Designing a minibinder against a DUF6169 family protein

The target is a DUF6169 family protein from Arcicella, or possibly one domain of it.

Target sequence: MSSKRYNPYQINILEQTQNGFVFYFKTAHEIEYIASFKKADYYFTEDCHQRFNVYDFTLINQQDLQKTKDFRIKDTIHKMIDYFMKENGHAIVYICDGLDDKAEARHRLFQWWYASFATDEYQAHFRKIEFEGYDNYVGILSLKEDMGFESYVNWLEIVG

Starting design, a minibinder of 75 residues: MRRRRRSARNSEVLFRALLRYQRAEEDYLRQLRRLLQRRAAGGPDAATAADLEELIDRYRADVRSIDRAVERALQ

Modelled complex:
Amino acid sequence: MSSKRYNPYQINILEQTQNGFVFYFKTAHEIEYIASFKKADYYFTEDCHQRFNVYDFTLINQQDLQKTKDFRIKDTIHKMIDYFMKENGHAIVYICDGLDDKAEARHRLFQWWYASFATDEYQAHFRKIEFEGYDNYVGILSLKEDMGFESYVNWLEIVG
Amino acid sequence: MRRRRRSARNSEVLFRALLRYQRAEEDYLRQLRRLLQRRAAGGPDAATAADLEELIDRYRADVRSIDRAVERALQ
């Protein structure tokens, strides 16, 4: 019987400031990932009282070089988000800008992580937003106890 | 229910700004990766603390530029 175990890569913290965290890991295939969590309260209007709980999550990789699926990447994303959320923020927004030709792939990786690990502790809303001629992919994820989740989602639904 | 035009316009301004902030963040992270590669390579051309400070300053300037554009648009 196949058994897949939780097996994240080692995560290194490159930056830890009042503005956020920057994390780094390298895969067994020598692909480098860099990720950040940065305060994102200024994305929201002042009527979102919980906006200070929100961080922007950004993940950059060399996907052009990776040809095989690596299940350890989603384990590493889980470890990173879980570490961050337990200590700092209650919510993240993840934006895949449509000008990046890898945007849909990054969005699917984040959705896969959520479906694989996160549904017990977290809640999420995902949306494709056509804006100024491009498809953009946005995910909002929060701890289930975050009272701001509906406000974050309502903000996302305004742009049509 | 009909959407108010001013509220919809403000939401578009904020979403455009959000995309610009995201692009600035991605650019910062890509350049940081390049600095890490240079530091790992070593030698006379290795990345320095001053190179990192300059990168951070450029990122902050980009963010401030976006902030100002948002302020003007929501005025």
């Amino acid at each position: 019987m196949s058994s897949k175990r939780y097996n994240p890569y080692q995560i290194n913290i490159l930056e830890q400031t009042q503005n956020g965290f920057v994390f780094y890991f390298k895969t067994a295939h020598e692909i480098e990932y860099i990720a950040s969590f940065k305060k994102a309260d200024y994305y929201f209007t002042e009527d979102c009282h919980q906006r200070f709980n929100v961080y922007d999550f950004t993940l950059i990789n060399q996907q052009d070089l990776q040809k095989t699926k690596d299940f350890r990447i989603k384990d590493t994303i889980h470890k990173m988000i879980d570490y961050f959320m337990k200590e700092n923020g209650h919510a993240i927004v993840y934006i895949c800008d449509g000008l990046d030709d890898k945007a849909e792939a990054r969005h699917r990786l984040f959705q896969w992580w959520y479906a694989s690990f996160a549904t017990d502790e977290y809640q999420a809303h995902f949306r494709k937003i056509e804006f100024e001629g491009y498809d953009n992919y946005v995910g909002i994820l929060s701890l289930k106890e975050d009272m701001g989740f509906e406000s974050y989602v309502n903000w996302l639904e305004i742009v049509g | 229910m009909r959407r108010r035009r001013r509220s919809a316009r403000n939401s578009e301004v904020l979403f455009r700004a959000l995309l610009r902030y995201q692009r600035a963040e991605e650019d910062y992270l890509r350049q940081l990766r390049r600095l890490l590669q240079r530091r790992a390579a070593g030698g006379p051309d290795a990345a320095t603390a001053a190179d990192l400070e300059e990168l951070i300053d450029r990122y902050r300037a980009d963010v401030r530029s976006i902030d100002r554009a948002v302020e003007r648009a929501l005025q």

All structures and binding effects here are computed, and only experiments could confirm them.

The starting design lays its first helix across several strands of the target. Toward one end, binder Phe15, Leu18 and Leu19 meet a largely hydrophobic surface that includes target Tyr43, Ile95, Phe131 and Trp155. In the middle, binder Gln22 and Glu25 hydrogen-bond to target Thr58 and Ser36, respectively. Farther along, binder Leu29 rests among target Val22, Ile34 and Ile60. Salt bridges join binder Arg16 to target Glu132 and binder Arg23 to target Asp97. Each design below makes one edit to the running best, which at first is this starting binder.

1. Ser11Ala removes the hydroxyl from a first-helix serine that only grazes target Ile158 and Val159. The edit is predicted to weaken affinity greatly, and serine stays. The variant cannot be placed on the target with confidence, and the serine's faint contacts do not explain so large a loss.

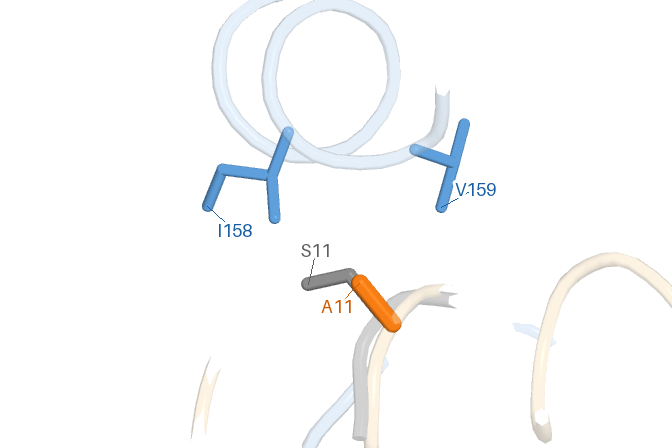
Ser11Ala is shown beside target Ile158 and Val159, with the old side chain in gray, the new one in orange and target residues in blue. Only one of the repeated predictions is pictured each time, with dashes for its possible hydrogen bonds; the text counts only contacts that most of the models share.

2. Tyr28Trp enlarges a first-helix aromatic residue that hydrogen-bonds to target Glu15. If this edit is made, binding is expected to be far poorer, so tyrosine is kept. No reliable bound arrangement emerges. Tryptophan can also donate a hydrogen bond, but its different geometry and greater bulk may not suit this spot.

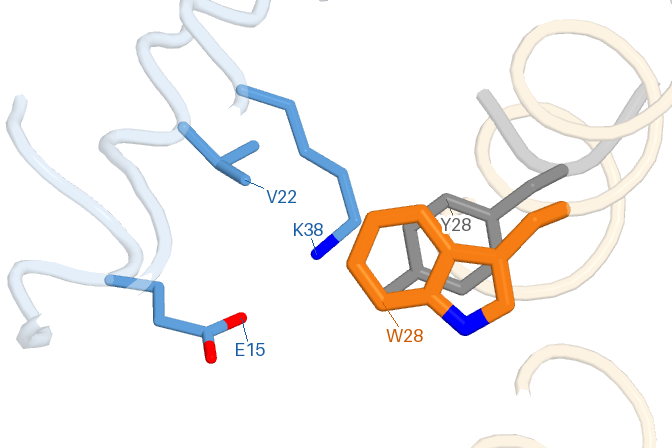
Tyr28Trp is shown with target Glu15, Val22 and Lys38.

3. Gln22Phe puts an aromatic ring in the middle of the first helix, where glutamine hydrogen-bonds to target Thr58 and lies against Ile95. The edit is predicted to be a major setback and is dropped. Its contacts are unknown, because the variant's placement is uncertain. A large nonpolar ring plausibly fits badly on this partly polar stretch of the target.

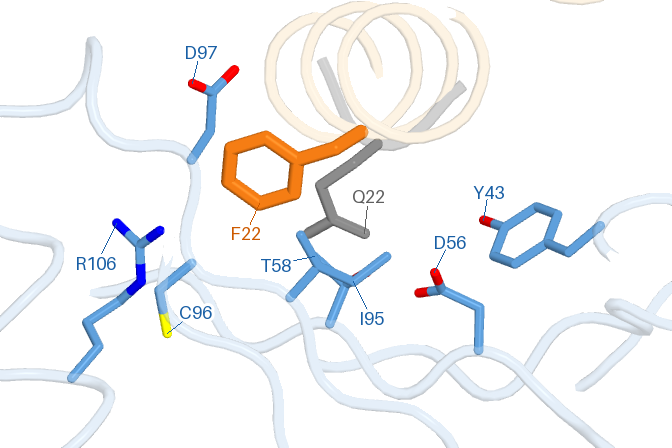
Gln22Phe is overlaid on the earlier complex, near target Tyr43, Asp56, Thr58, Ile95 and Asp97.

4. Arg6Leu replaces an arginine in the binder's opening loop that has no lasting contact with the target. Adding this edit is expected to make binding tighter, and the design becomes the running best. Leu6 settles against target Ile158, while binder Tyr59 gains a contact with target Lys38. The benefit could come from the new hydrophobic contact or from removing a charge from an arginine-rich segment; this design alone cannot separate the two.

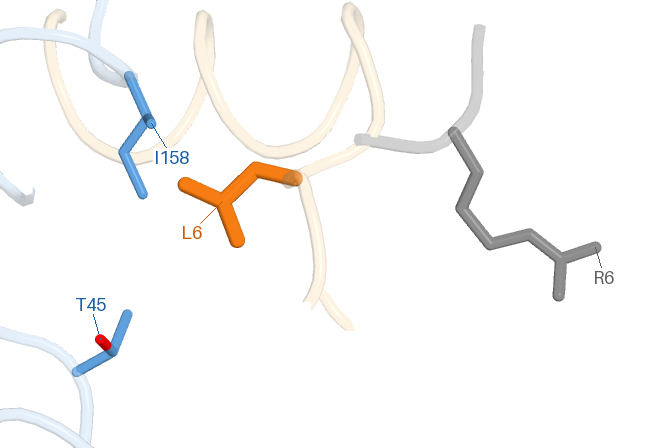
Arg6Leu is shown near target Thr45 and Ile158, with the old binder overlaid on the new complex.

5. Tyr21Arg exchanges a first-helix ring that rests on target Tyr42 and Tyr43 for a flexible, positively charged side chain. What this does is boost predicted binding, so it joins Arg6Leu in the running best. Arg21 still lies against Tyr43 and now hydrogen-bonds to Tyr42. Among other shifts, binder Glu25 gains a salt bridge to target Lys38, while binder Arg33 loses one to target Glu32. Arginine may suit these loop tyrosines because it offers both a long stem for packing and a polar tip.

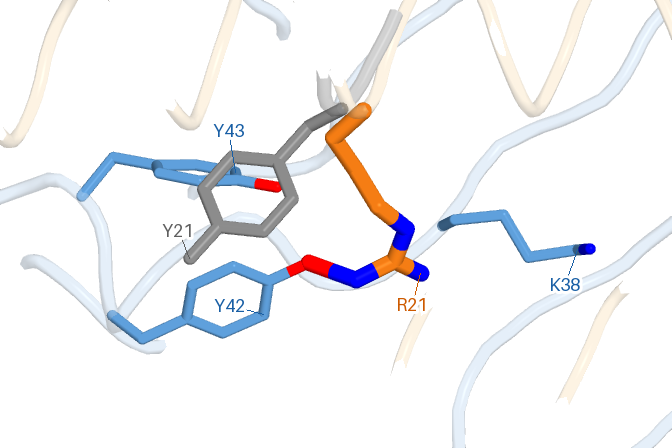
Tyr21Arg is shown with target Lys38, Tyr42 and Tyr43.

6. Gln22Leu swaps the glutamine that contacts target Thr58 and Ile95 for a nonpolar residue of similar size. Computed binding strength is far lower than for the running best, and glutamine stays. Leu22 touches target Ile95 and Asp97 but cannot hydrogen-bond through its side chain, and the salt bridge from binder Glu25 to target Lys38 disappears. Since leucine and phenylalanine both fare badly, the position probably needs polarity, and size alone is not the issue.

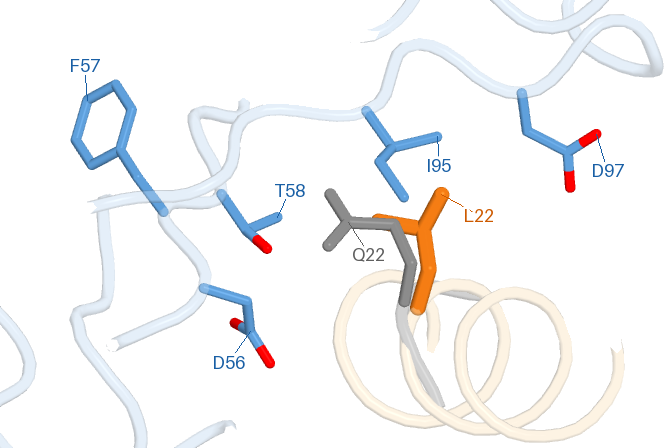
Gln22Leu is shown with target Asp56, Phe57, Thr58, Ile95 and Asp97.

7. Leu18Val shortens a first-helix side chain nestled among target Tyr43, Ile95 and Trp155. Predicted affinity is left about as it is, and leucine is retained. Val18 reaches only Tyr43, and binder Gln22 loses its contacts with target Thr58 and Ile95. A smaller hydrophobic residue seems sufficient here. The result also suggests that the Thr58 hydrogen bond alone does not account for the value of Gln22.

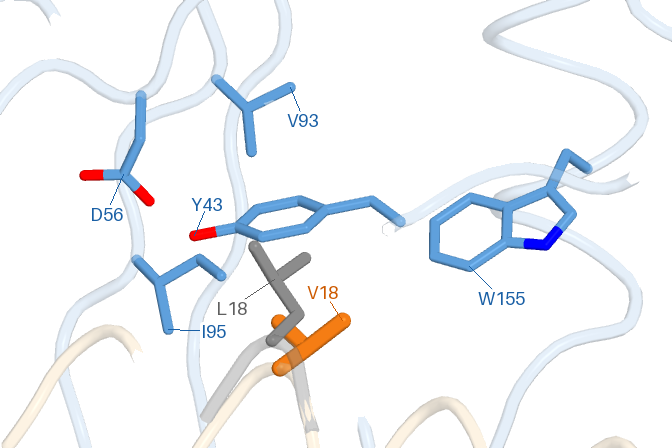
Leu18Val is shown with target Tyr43, Asp56, Val93, Ile95 and Trp155.

8. Glu12Arg reverses the charge of a first-helix residue that leans on target Phe131. With this edit, binding is expected to be comparable, so the running best stands. Arg12 leans on the same ring, which suggests that the contact depends little on charge.

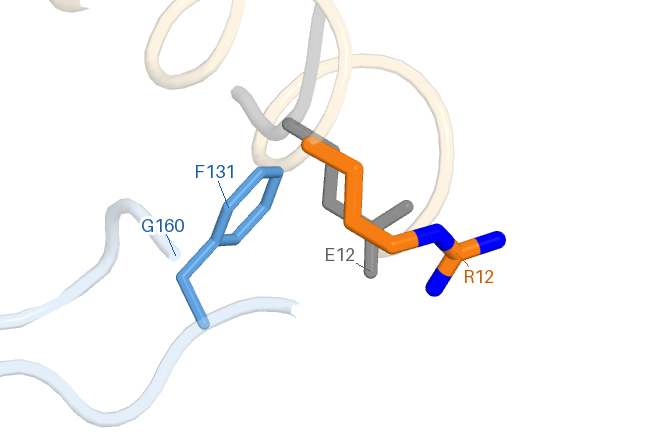
Glu12Arg is shown with target Phe131 and Gly160.

9. Leu32Gln introduces an amide late in the first helix, where leucine only brushes target Leu14, Val22 and Ile34. The edit is predicted to be a wash and is not carried forward. Gln32 hydrogen-bonds to target Glu15, and several contacts shift elsewhere. A hydrogen bond at the edge of an interface may gain little, because both partners give up bonds to water to form it.

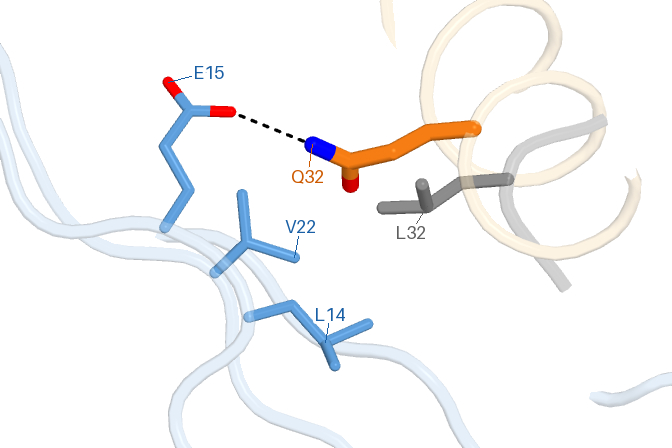
Leu32Gln is shown with target Leu14, Glu15 and Val22.

10. Glu25Ser shortens and neutralizes a first-helix glutamate that hydrogen-bonds to target Ser36, lies against Thr58 and forms a salt bridge with Lys38. This edit is expected to make binding much weaker, and glutamate stays. Ser25 keeps only the Thr58 contact, and binder Tyr59 loses a hydrogen bond to target Lys38. The site probably needs glutamate's reach and negative charge to engage Ser36 and Lys38 together.

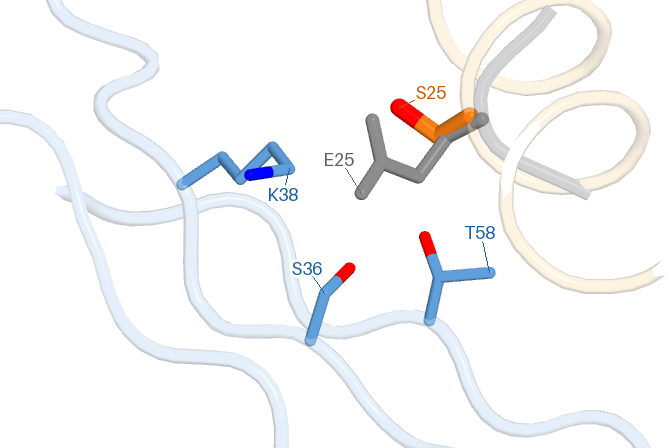
Glu25Ser is shown with target Ser36, Lys38 and Thr58.

11. Val70Ala trims a residue in the binder's second helix that makes no consistent target contact. Its effect is to raise predicted binding, and the running best now carries it along with Arg6Leu and Tyr21Arg. Ala70 itself only skims target Tyr42, but binder Arg4, Leu6 and Leu14 gain contacts with target Glu46, Asp47 and Phe44, respectively. Binder Gln22 loses its hydrogen bond to target Thr58. The benefit is probably indirect, with the smaller side chain letting the binder settle against the target loop that carries Tyr42.

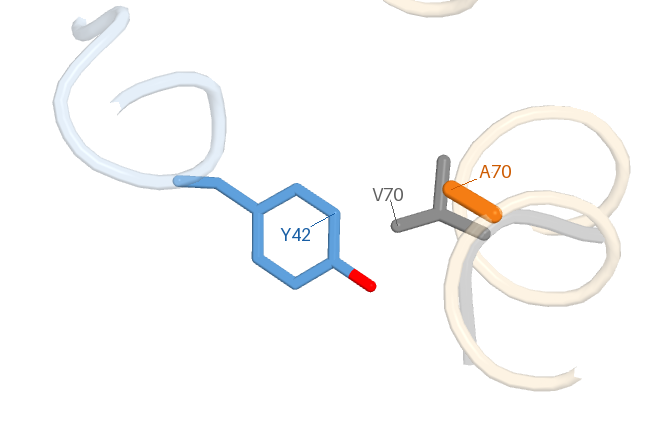
Val70Ala is shown with target Tyr42.

12. Leu29Ile moves the branch point of a first-helix side chain surrounded by target Val22, Ile34, Ala35, Ser36, Thr58 and Ile60. Modelled binding falls far below that of the running best, so leucine is kept. The variant has no dependable placement on the target. Because the two residues share their size and nonpolar character, shape is the likely cause: isoleucine branches next to the backbone and may not fit this patch of strands.

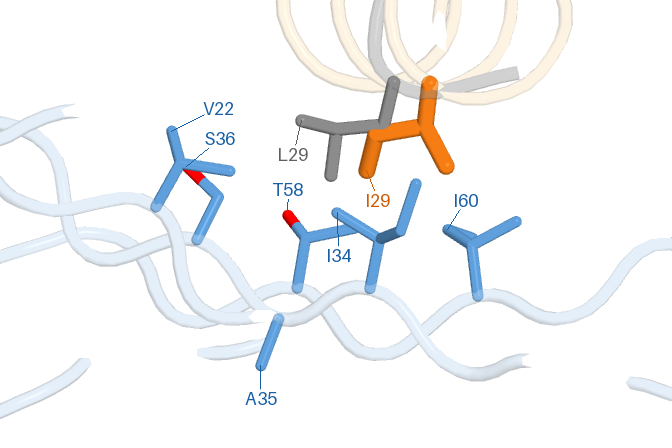
Leu29Ile is shown with target Val22, Ile34, Ala35, Ser36, Thr58 and Ile60.

13. Leu6Gln places a polar residue in the opening loop, where leucine now touches target Thr45, Asp47 and Ile158. Predicted affinity is essentially unchanged, and leucine remains. Gln6 makes no persistent contact with the target, so leucine's packing appears dispensable. The earlier gain from Arg6Leu may therefore owe more to losing arginine than to acquiring leucine.

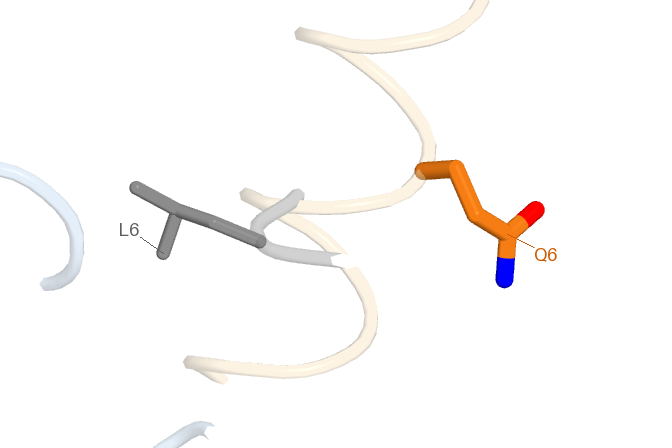
Leu6Gln is shown with the old binder overlaid on the new complex and no target residue near enough to draw.

14. Leu18Tyr puts a larger, hydroxyl-bearing ring where leucine meets target Tyr43, Ile95 and Trp155. If it is made, binding is predicted to be much poorer, and the edit is discarded. Tyr18 touches target Tyr42, Tyr43, Val93 and Ile95 and hydrogen-bonds to Asp56, but no longer meets Trp155. The binder's opening loop also loses contacts with target Glu46 and Asp47. Given that valine is tolerated, tyrosine is probably too bulky or too polar here. A side chain can touch more residues without fitting better.

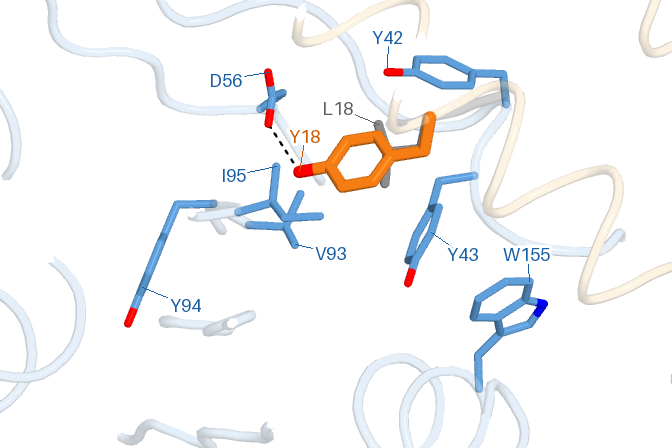
Leu18Tyr is shown with target Tyr42, Tyr43, Asp56, Val93, Ile95 and Trp155.

15. Glu12Val replaces the glutamate beside target Phe131 with a short hydrophobic residue. The prediction is a draw, and the running best is unchanged. Val12 keeps the Phe131 contact. Acidic, basic and nonpolar residues all fare alike here, so the position appears permissive.

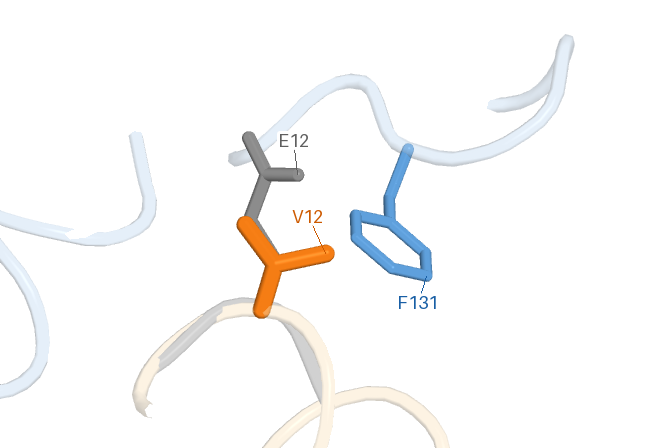
Glu12Val is shown with target Phe131.

16. Leu6Trp brings a large aromatic group to the loop position that contacts target Thr45, Asp47 and Ile158. Adding it is expected to make little difference to binding, so leucine stays. Trp6 touches only Ile158. Leucine, glutamine and tryptophan are all uncharged, and their similar outcomes fit the idea that removing arginine is what matters.

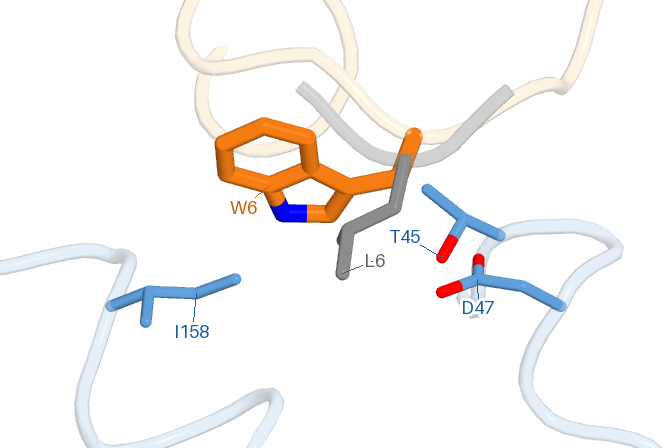
Leu6Trp is shown with target Thr45, Asp47 and Ile158.

The best design overall is Arg6Leu/Tyr21Arg/Val70Ala. It is predicted to bind far better than the starting design, and its interface is modelled with confidence.

Final sequence: MRRRRLSARNSEVLFRALLRRQRAEEDYLRQLRRLLQRRAAGGPDAATAADLEELIDRYRADVRSIDRAAERALQ

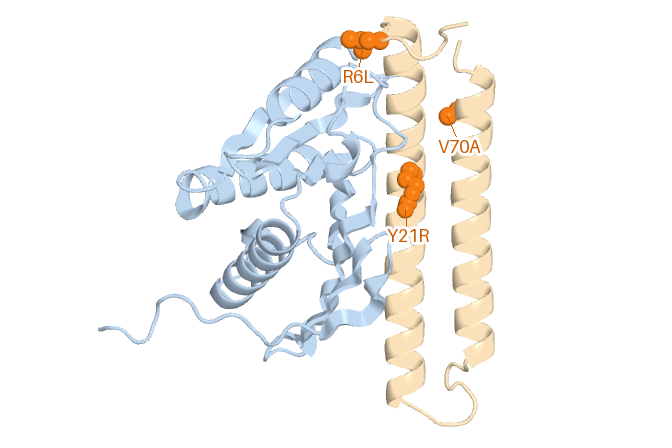
The whole final complex is shown with the target in pale blue, the binder in pale orange and the side chains from Arg6Leu/Tyr21Arg/Val70Ala as orange spheres.

For this target, the predictions favor a helix that presents a polar center between two hydrophobic patches. In the center, they favor binder Gln22, which in the final design hydrogen-bonds to the backbone of target Ile95, and binder Glu25, which reaches target Ser36 and Lys38. On one side, binder position 29 prefers leucine's shape, next to Tyr28 and its hydrogen bond to target Glu15. On the other, binder position 18 takes a modest aliphatic residue, either leucine or valine. Binder Phe15 and Leu19 also pack there, though no edit tests them.

Around this core, the predictions favor an uncharged residue at binder position 6, arginine at 21 against target Tyr43, and a small alanine at 70 near target Tyr42. They also favor keeping binder Ser11, for reasons the contacts leave unclear, while positions 12 and 32 tolerate the replacements tried. The binder edits to avoid are nonpolar residues at 22, a short neutral residue at 25, isoleucine at 29, alanine at 11, and the bulkier tyrosine at 18 or tryptophan at 28.